The target is a bacterial hypoxanthine phosphoribosyltransferase.

Target sequence: MSSMREDVKEVLFSEDQLREKIREIGEQISRDYKDKDLLLVGILKGSVPFMADLLKEITIPCIMDFMAVSSYGNSSKTSGVVRILKDLDFEIENKHVLIVEDIIDSGITLSYLTDYLRGRGAESIEIAALLNKPEGRKVEISAKYIGFGVPDEFLVGYGLDYAEKYRNLPYIGILKEEVYK

Starting nanobody, numbered sequentially along the chain: DVQLVESGGGLVQAGGSLRLSCAASGFSLKSSFMYWGRQAPGKGREWVSGILPYTDSRAYASSVKGRFTISRDNAKNTLYLQMNNLKPEDTALYYCVKALEGVFLFSFDDDGFAYWGQGTQVTVSS

Predicted starting complex, target first:
Amino acid sequence: MSSMREDVKEVLFSEDQLREKIREIGEQISRDYKDKDLLLVGILKGSVPFMADLLKEITIPCIMDFMAVSSYGNSSKTSGVVRILKDLDFEIENKHVLIVEDIIDSGITLSYLTDYLRGRGAESIEIAALLNKPEGRKVEISAKYIGFGVPDEFLVGYGLDYAEKYRNLPYIGILKEEVYK
Amino acid sequence: DVQLVESGGGLVQAGGSLRLSCAASGFSLKSSFMYWGRQAPGKGREWVSGILPYTDSRAYASSVKGRFTISRDNAKNTLYLQMNNLKPEDTALYYCVKALEGVFLFSFDDDGFAYWGQGTQVTVSS
């Protein structure tokens, strides 16, 4: 029986490094959104650990919600389609929306979601991304808050998965090639 | 009912230009994800360009980037594709495409997620 750690080639960011970075981001968000009607929108499922820890570091009143999207690019028959599977529970007119995402890779989903939320009447839309993987980018998009830049590797942990596994690792690591090939 | 009527196709020499129009009715263009697609003889439908309704963000297939420009006139409910420096490989039937509600498209591998017009033929001679 192999442990999850045995499948990890290298730990990139420890639990302590993640905690400190998230505290810094939460502090900055608290300053930037002071006296604004802030709504945090996490993108399921990978953003859950980041959202949970980030929320506790925001010291101003805020509301949180989640969205779930599917990408048919993960389907063998259909690709190139993004659909909203779970939309927001709240009306967002005049709210300052902060999308909370685990990683910006291609940027396709975030580009769509930003436009969608703009059409729903958000007062402002910004992105907080724990990880930025610029080598995977397919559209121009930028985040207001970025935790770490990452190499072009297969990452797992702290919400990031392979086949729904490894999300529960408390750190972010590089998955060994023989696991996903 | 959703209707998409393309026009502006024709025969043009390589290096030339054409401007395609798509008159939309039955929905508001200003709130819709809109695209141009094309289909060359014997090939599948190709995603060419897209425009997002609220950010006005525009994207292009690598084969046409720098040569084609998607635009829209929301007052006329009309989508446009300006095609410059046309090449013989641009020869195709060009379609106006509207994504279904809640759908965003970045390829056309499955055409069941969108409304498609009848198309307008563009033929580029060498």

Every structure here, and every gain, loss or tie, is computed rather than measured.

## Positions 52 and 58

After L52F/R58K, how well does the nanobody bind? Probably better than the starting design, so this mutant becomes the reference. In CDR2, Leu52 rests only against the target's Asp115, whereas Phe52 also reaches Ser111 and Tyr112 on the same helix. Position 58 makes no steady contact either way. The broader ring is the likely benefit, though the replacements are not tested separately.

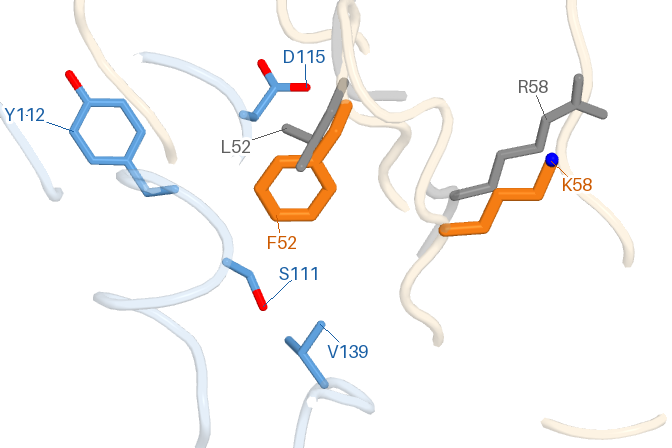
L52F/R58K near target Ser111, Tyr112 and Asp115, with old side chains gray, new ones orange and target residues blue. Here and below, any dashes link polar atoms that lie close in one sampled model; the discussion ignores those that don't recur across predictions.

## Position 105

Is L105A a help, a hindrance or neither? A predicted hindrance, and the reference stands. Leu105 in CDR3 lies against the target's Val81, which alanine only grazes. The binder's neighboring Phe106 gains target Val139 but loses Val81, Val82 and its backbone hydrogen bond to Gly80, suggesting that the loop slips.

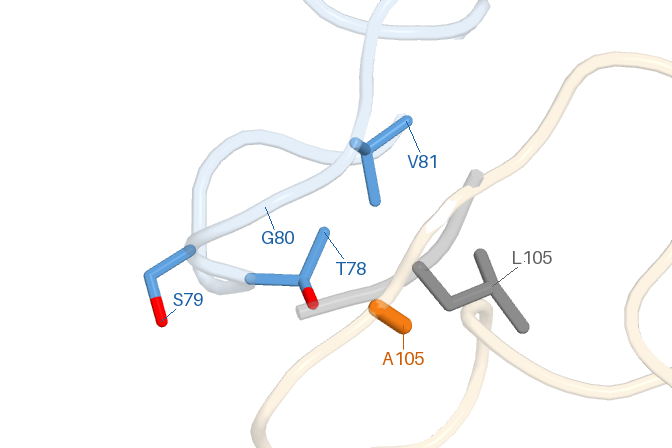
L105A beside target Ser79, Gly80 and Val81.

## Positions 106 and 113

Is binding better after F106E/F113R? No, it is predicted to be worse, and both are dropped. Glu106 keeps the backbone bond to target Gly80 and the contact with Ile108, but gives up Val81 and Val82. Arg113, also in CDR3, loses target Tyr72 and scarcely meets Val81. Charged side chains seem poor substitutes for rings on this greasy surface.

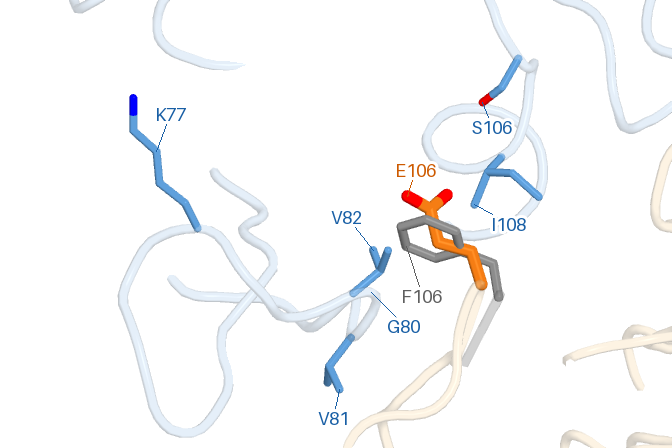
F106E among target Gly80, Val81, Val82 and Ile108.

## Positions 54 and 106

True or false: Y54T/F106W weakens binding? True, by prediction, so the reference stays. Thr54 in CDR2 adds a hydrogen bond to the target's Asp115 but no longer reaches Gly119, and the binder's Thr55 loses target Thr114. Trp106 leaves target Val81 and Val82. That lost nonpolar packing may outweigh the new bond.

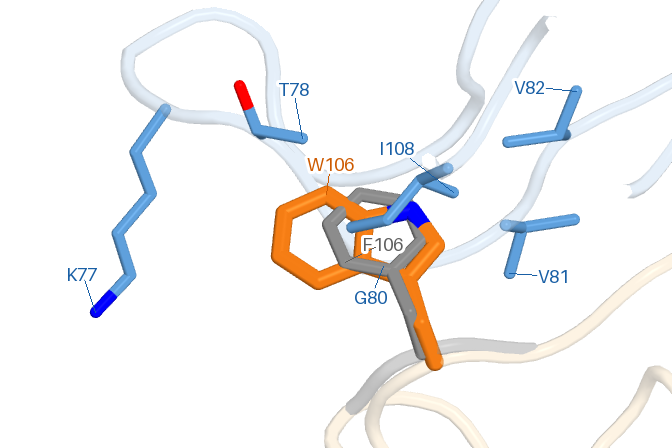
F106W near target Gly80, Val81, Val82 and Ile108.

## Positions 33, 53 and 54

How does the binder fare with F33H/P53K/Y54T? Probably better, and this mutant is the new reference. His33 in CDR1 only brushes target Tyr112, where phenylalanine sat firmly, and Lys53 has less contact with Asp115 than proline had. Thr54 holds target Asp115 and Arg118 but loses Gly119. In CDR3, Val103 gains target Val81, while Phe104 stops packing against Val82 and Phe113 leaves Tyr72. These mostly thinner contacts do not explain the gain.

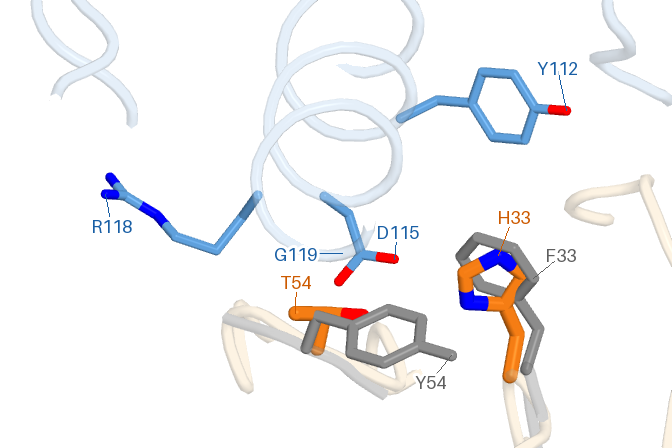
Y54T and F33H near target Tyr112, Asp115, Arg118 and Gly119.

## Positions 54 and 106 again

What is your verdict on T54Y/F106Y? A large predicted hindrance, so neither is kept. In the reference, Thr54 grips the target helix and Phe106 covers target Val81, Val82 and Ile108. The mutant has no reliable placement, leaving no new contacts to inspect. Earlier designs accommodate Tyr54, so that residue alone is no obvious explanation.

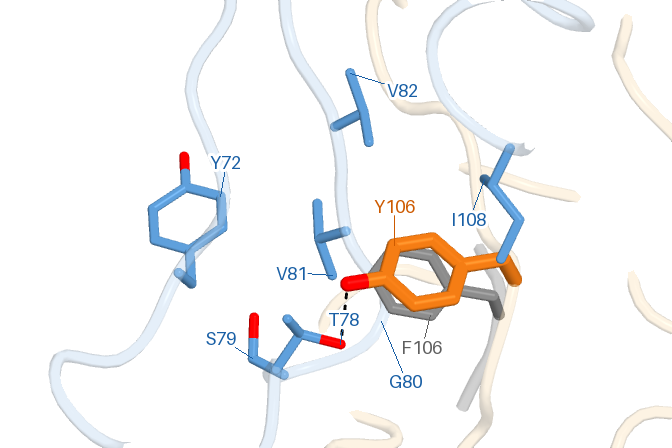
F106Y near target Gly80, Val81, Val82 and Ile108.

## Positions 55 and 106

Does T55Y/F106Y improve binding? No, the prediction is far worse, with no trustworthy arrangement, and the reference remains. Thr55 in CDR2 hydrogen-bonds to the target's Asp115 through both backbone and side chain. Tyrosine's hydroxyl lies much farther out and probably cannot do the same job, although the change at 106 clouds the blame.

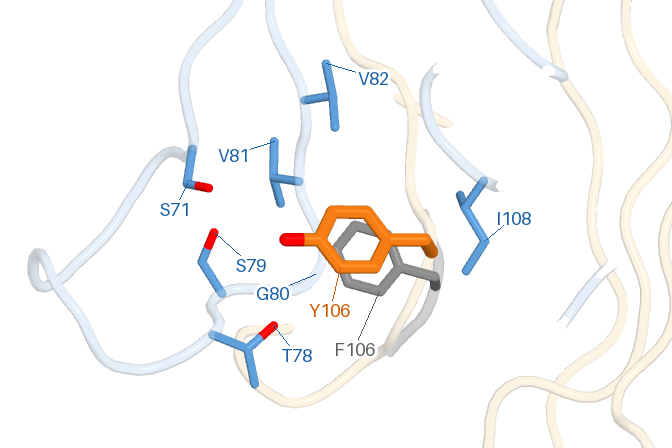
F106Y with target Ser79, Gly80, Val81, Val82 and Ile108.

## Position 105 again

True or false: L105A weakens the current reference? False, predicted binding strengthens, and Ala105 is carried forward. Alanine again makes only glancing contact with target Val81, and the binder's Phe113 loses that residue too. This time, however, Phe106 keeps its hold on the target. That may explain why the cost disappears, but not why there is a gain. The same replacement can act differently in a different background.

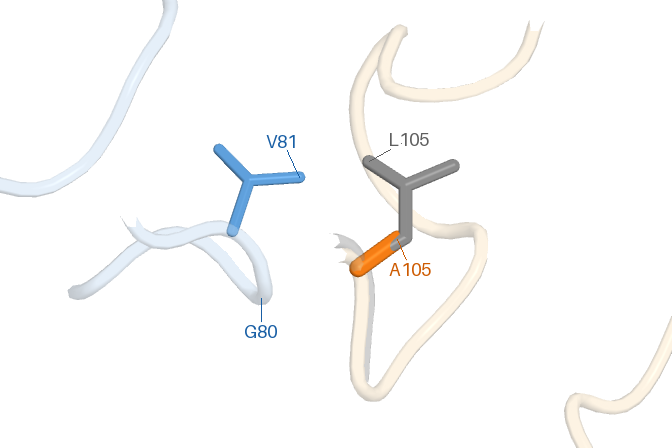
L105A beside target Gly80 and Val81.

## Position 55

How well does the nanobody bind after T55L? Probably far less well, so threonine stays. Thr55 nestles against the target's Thr114, Asp115 and Arg118, while the leucine mutant finds no dependable position. This replacement comes alone, so the loss belongs to it. Leucine is bulkier and has no hydroxyl to offer Asp115, which suggests a need for something small and polar.

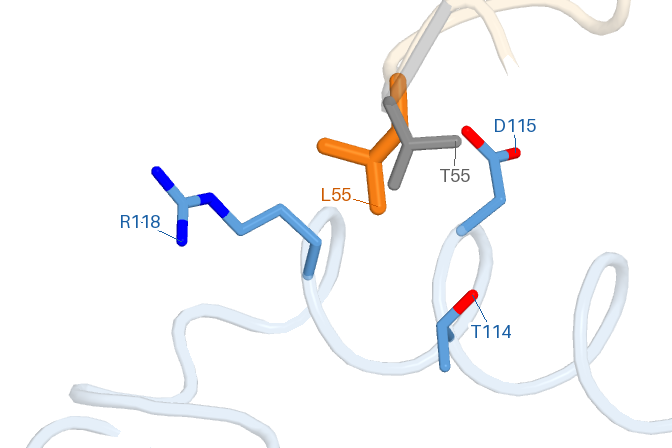
L55 replacing threonine (T55L) near target Thr114, Asp115 and Arg118.

## Positions 53 and 109

Does K53N/D109E help, hinder or do neither? It is predicted to hinder greatly, and is discarded. Lys53 only skims target Asp115, and Asp109 in CDR3 has no lasting contact, yet the mutant cannot be placed with confidence. The contacts offer no explanation, though a change in loop shape or charge is possible.

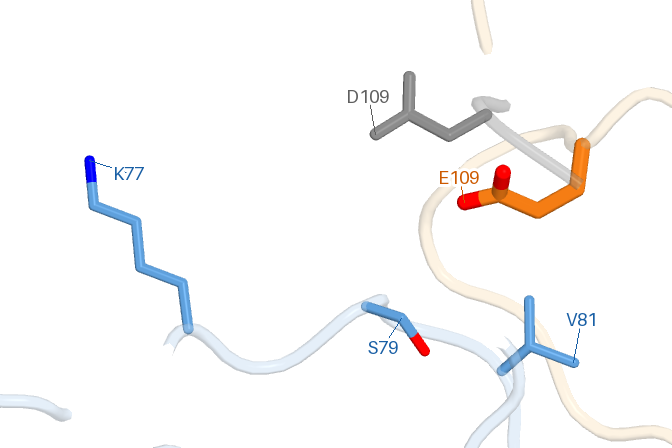
D109E near target Lys77, Ser79 and Val81.

## Positions 104 and 106

Is binding better with F104Y/F106Y? No, it is expected to be far worse, so the reference holds. Phe104 bonds backbone to backbone with target Val82 and sets its ring against Ile108 and Tyr112, with the binder's Phe106 sharing Ile108. Burying an unpartnered hydroxyl there could be costly, but the mutant yields no credible complex to check.

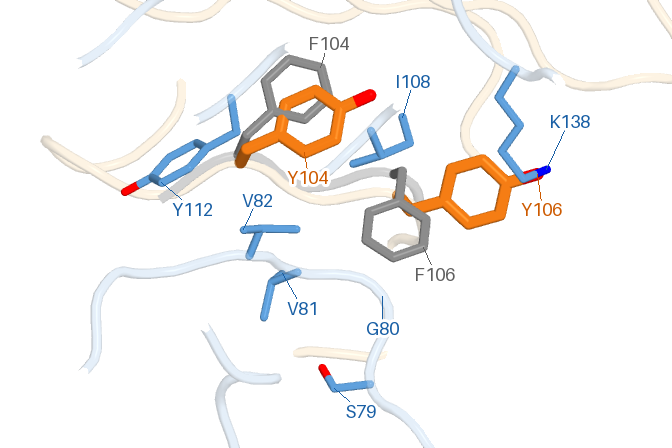
F104Y/F106Y laid onto the earlier design's pose, near target Val82, Ile108 and Tyr112.

## Positions 106 and 113 again

True or false: F106Y/F113Y makes a weaker binder? False, it is predicted to be stronger and becomes the reference. Tyr106 keeps phenylalanine's contacts and extends to the target's Lys138, while position 113 has no steady contact before or after. Tyrosine at 106 is therefore not harmful in every setting. The earlier losses may owe more to its companion replacements, or Tyr113 may help indirectly.

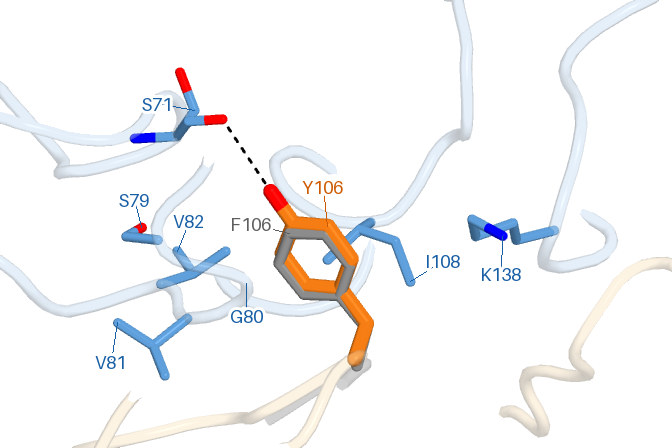
F106Y among target Gly80, Val81, Val82, Ile108 and Lys138.

## Positions 57 and 106

Where does S57L/Y106W leave binding? Probably about where it was, and the reference is unchanged. Ser57 in CDR2 grazes target Val139, whereas Leu57 settles against Ser111. Trp106 keeps all of tyrosine's contacts, including the valines it lost in the earlier background. The binder's Thr54 stops packing against target Asp115 and its Asp110 leaves Ser79, so gains and losses may cancel.

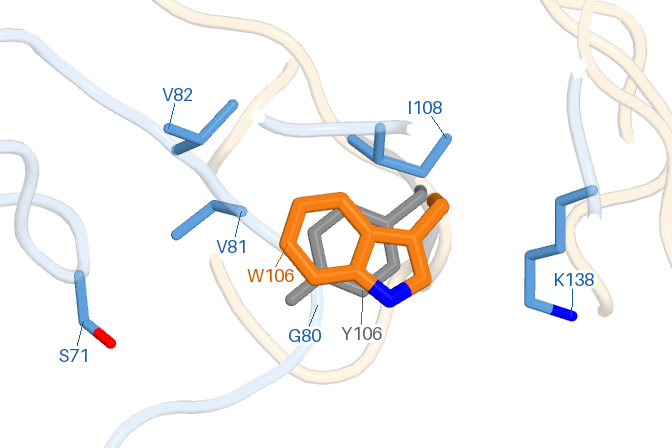
Y106W among target Gly80, Val81, Val82, Ile108 and Lys138.

## Positions 55, 57 and 103

Help, hindrance or neither for T55V/S57R/V103S? A large hindrance, by prediction, with no convincing placement, so none is kept. Valine matches Thr55 in shape but lacks the hydroxyl that bonds to target Asp115, consistent with the other losses at 55. Yet Ser103 also shrinks a nonpolar side chain lying on target Val81 and Arg83, and Arg57 adds bulk and charge, so the cause remains open.

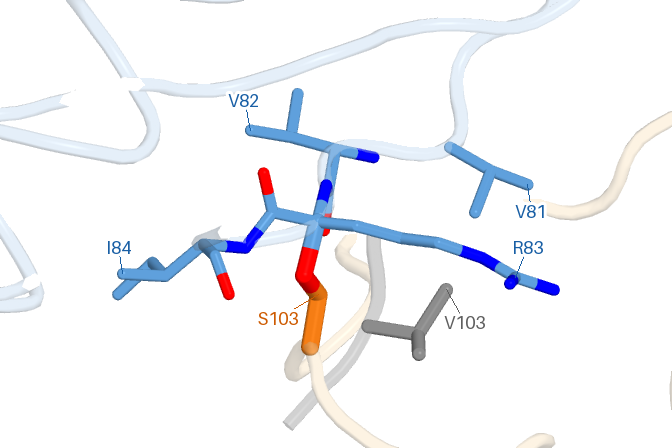
V103S beside target Val81, Val82 and Arg83.

## Positions 59 and 106

Is binding better after A59P/Y106R? No, it is predicted to be far worse, and the reference stays. Arginine puts a positive charge where Tyr106 covers the target's valines and Ile108, close to the like-charged Lys138. Proline constrains the CDR2 backbone where Ala59 lightly meets target Ile108, Lys138 and Val139. Either could explain why no reliable complex emerges.

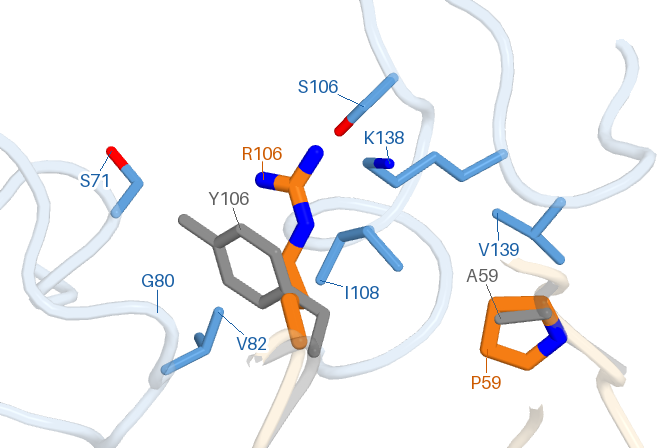
A59P/Y106R laid onto the earlier design's pose, near target Val82, Ile108, Lys138 and Val139.

## What the target wants

Which design leads overall? The one carrying F33H/L52F/P53K/Y54T/R58K/L105A/F106Y/F113Y, which has a confidently modelled interface and is predicted to bind far better than the start.

Final sequence: DVQLVESGGGLVQAGGSLRLSCAASGFSLKSSHMYWGRQAPGKGREWVSGIFKTTDSKAYASSVKGRFTISRDNAKNTLYLQMNNLKPEDTALYYCVKALEGVFAYSFDDDGYAYWGQGTQVTVSS

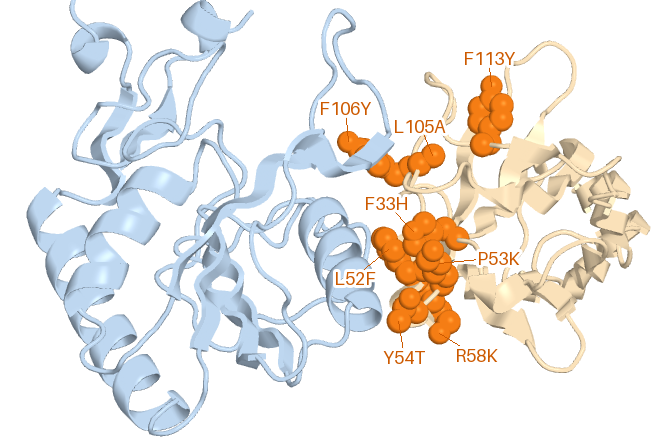
The final complex, with the target pale blue, the binder pale orange and side chains that differ from the start as orange spheres.

Against the target helix around Asp115, the predictions favor a broad ring at binder position 52 and a small hydrogen-bonding threonine at 55, with the backbone of 54 also bonding to Asp115. Every mutant that replaces Thr55 fares far worse.

Along target Gly80 to Val82, they favor backbone pairing from binder positions 104, 106 and 107, with nonpolar Val103 alongside. Phe104 covers target Ile108 and Tyr112, and an aromatic ring at 106, tyrosine in the best design, covers the valines and Ile108. The framework contributes too, with the binder's Tyr60 and Lys65 bonding to the backbone of target Lys138 and Arg137, respectively.

The predictions argue against losing the hydroxyl at 55 and, less directly, against charge at 106 or tyrosine at 104. Alanine at 105 and the choice of ring at 106 appear to depend on the surrounding sequence, so each needs judging afresh in a new background.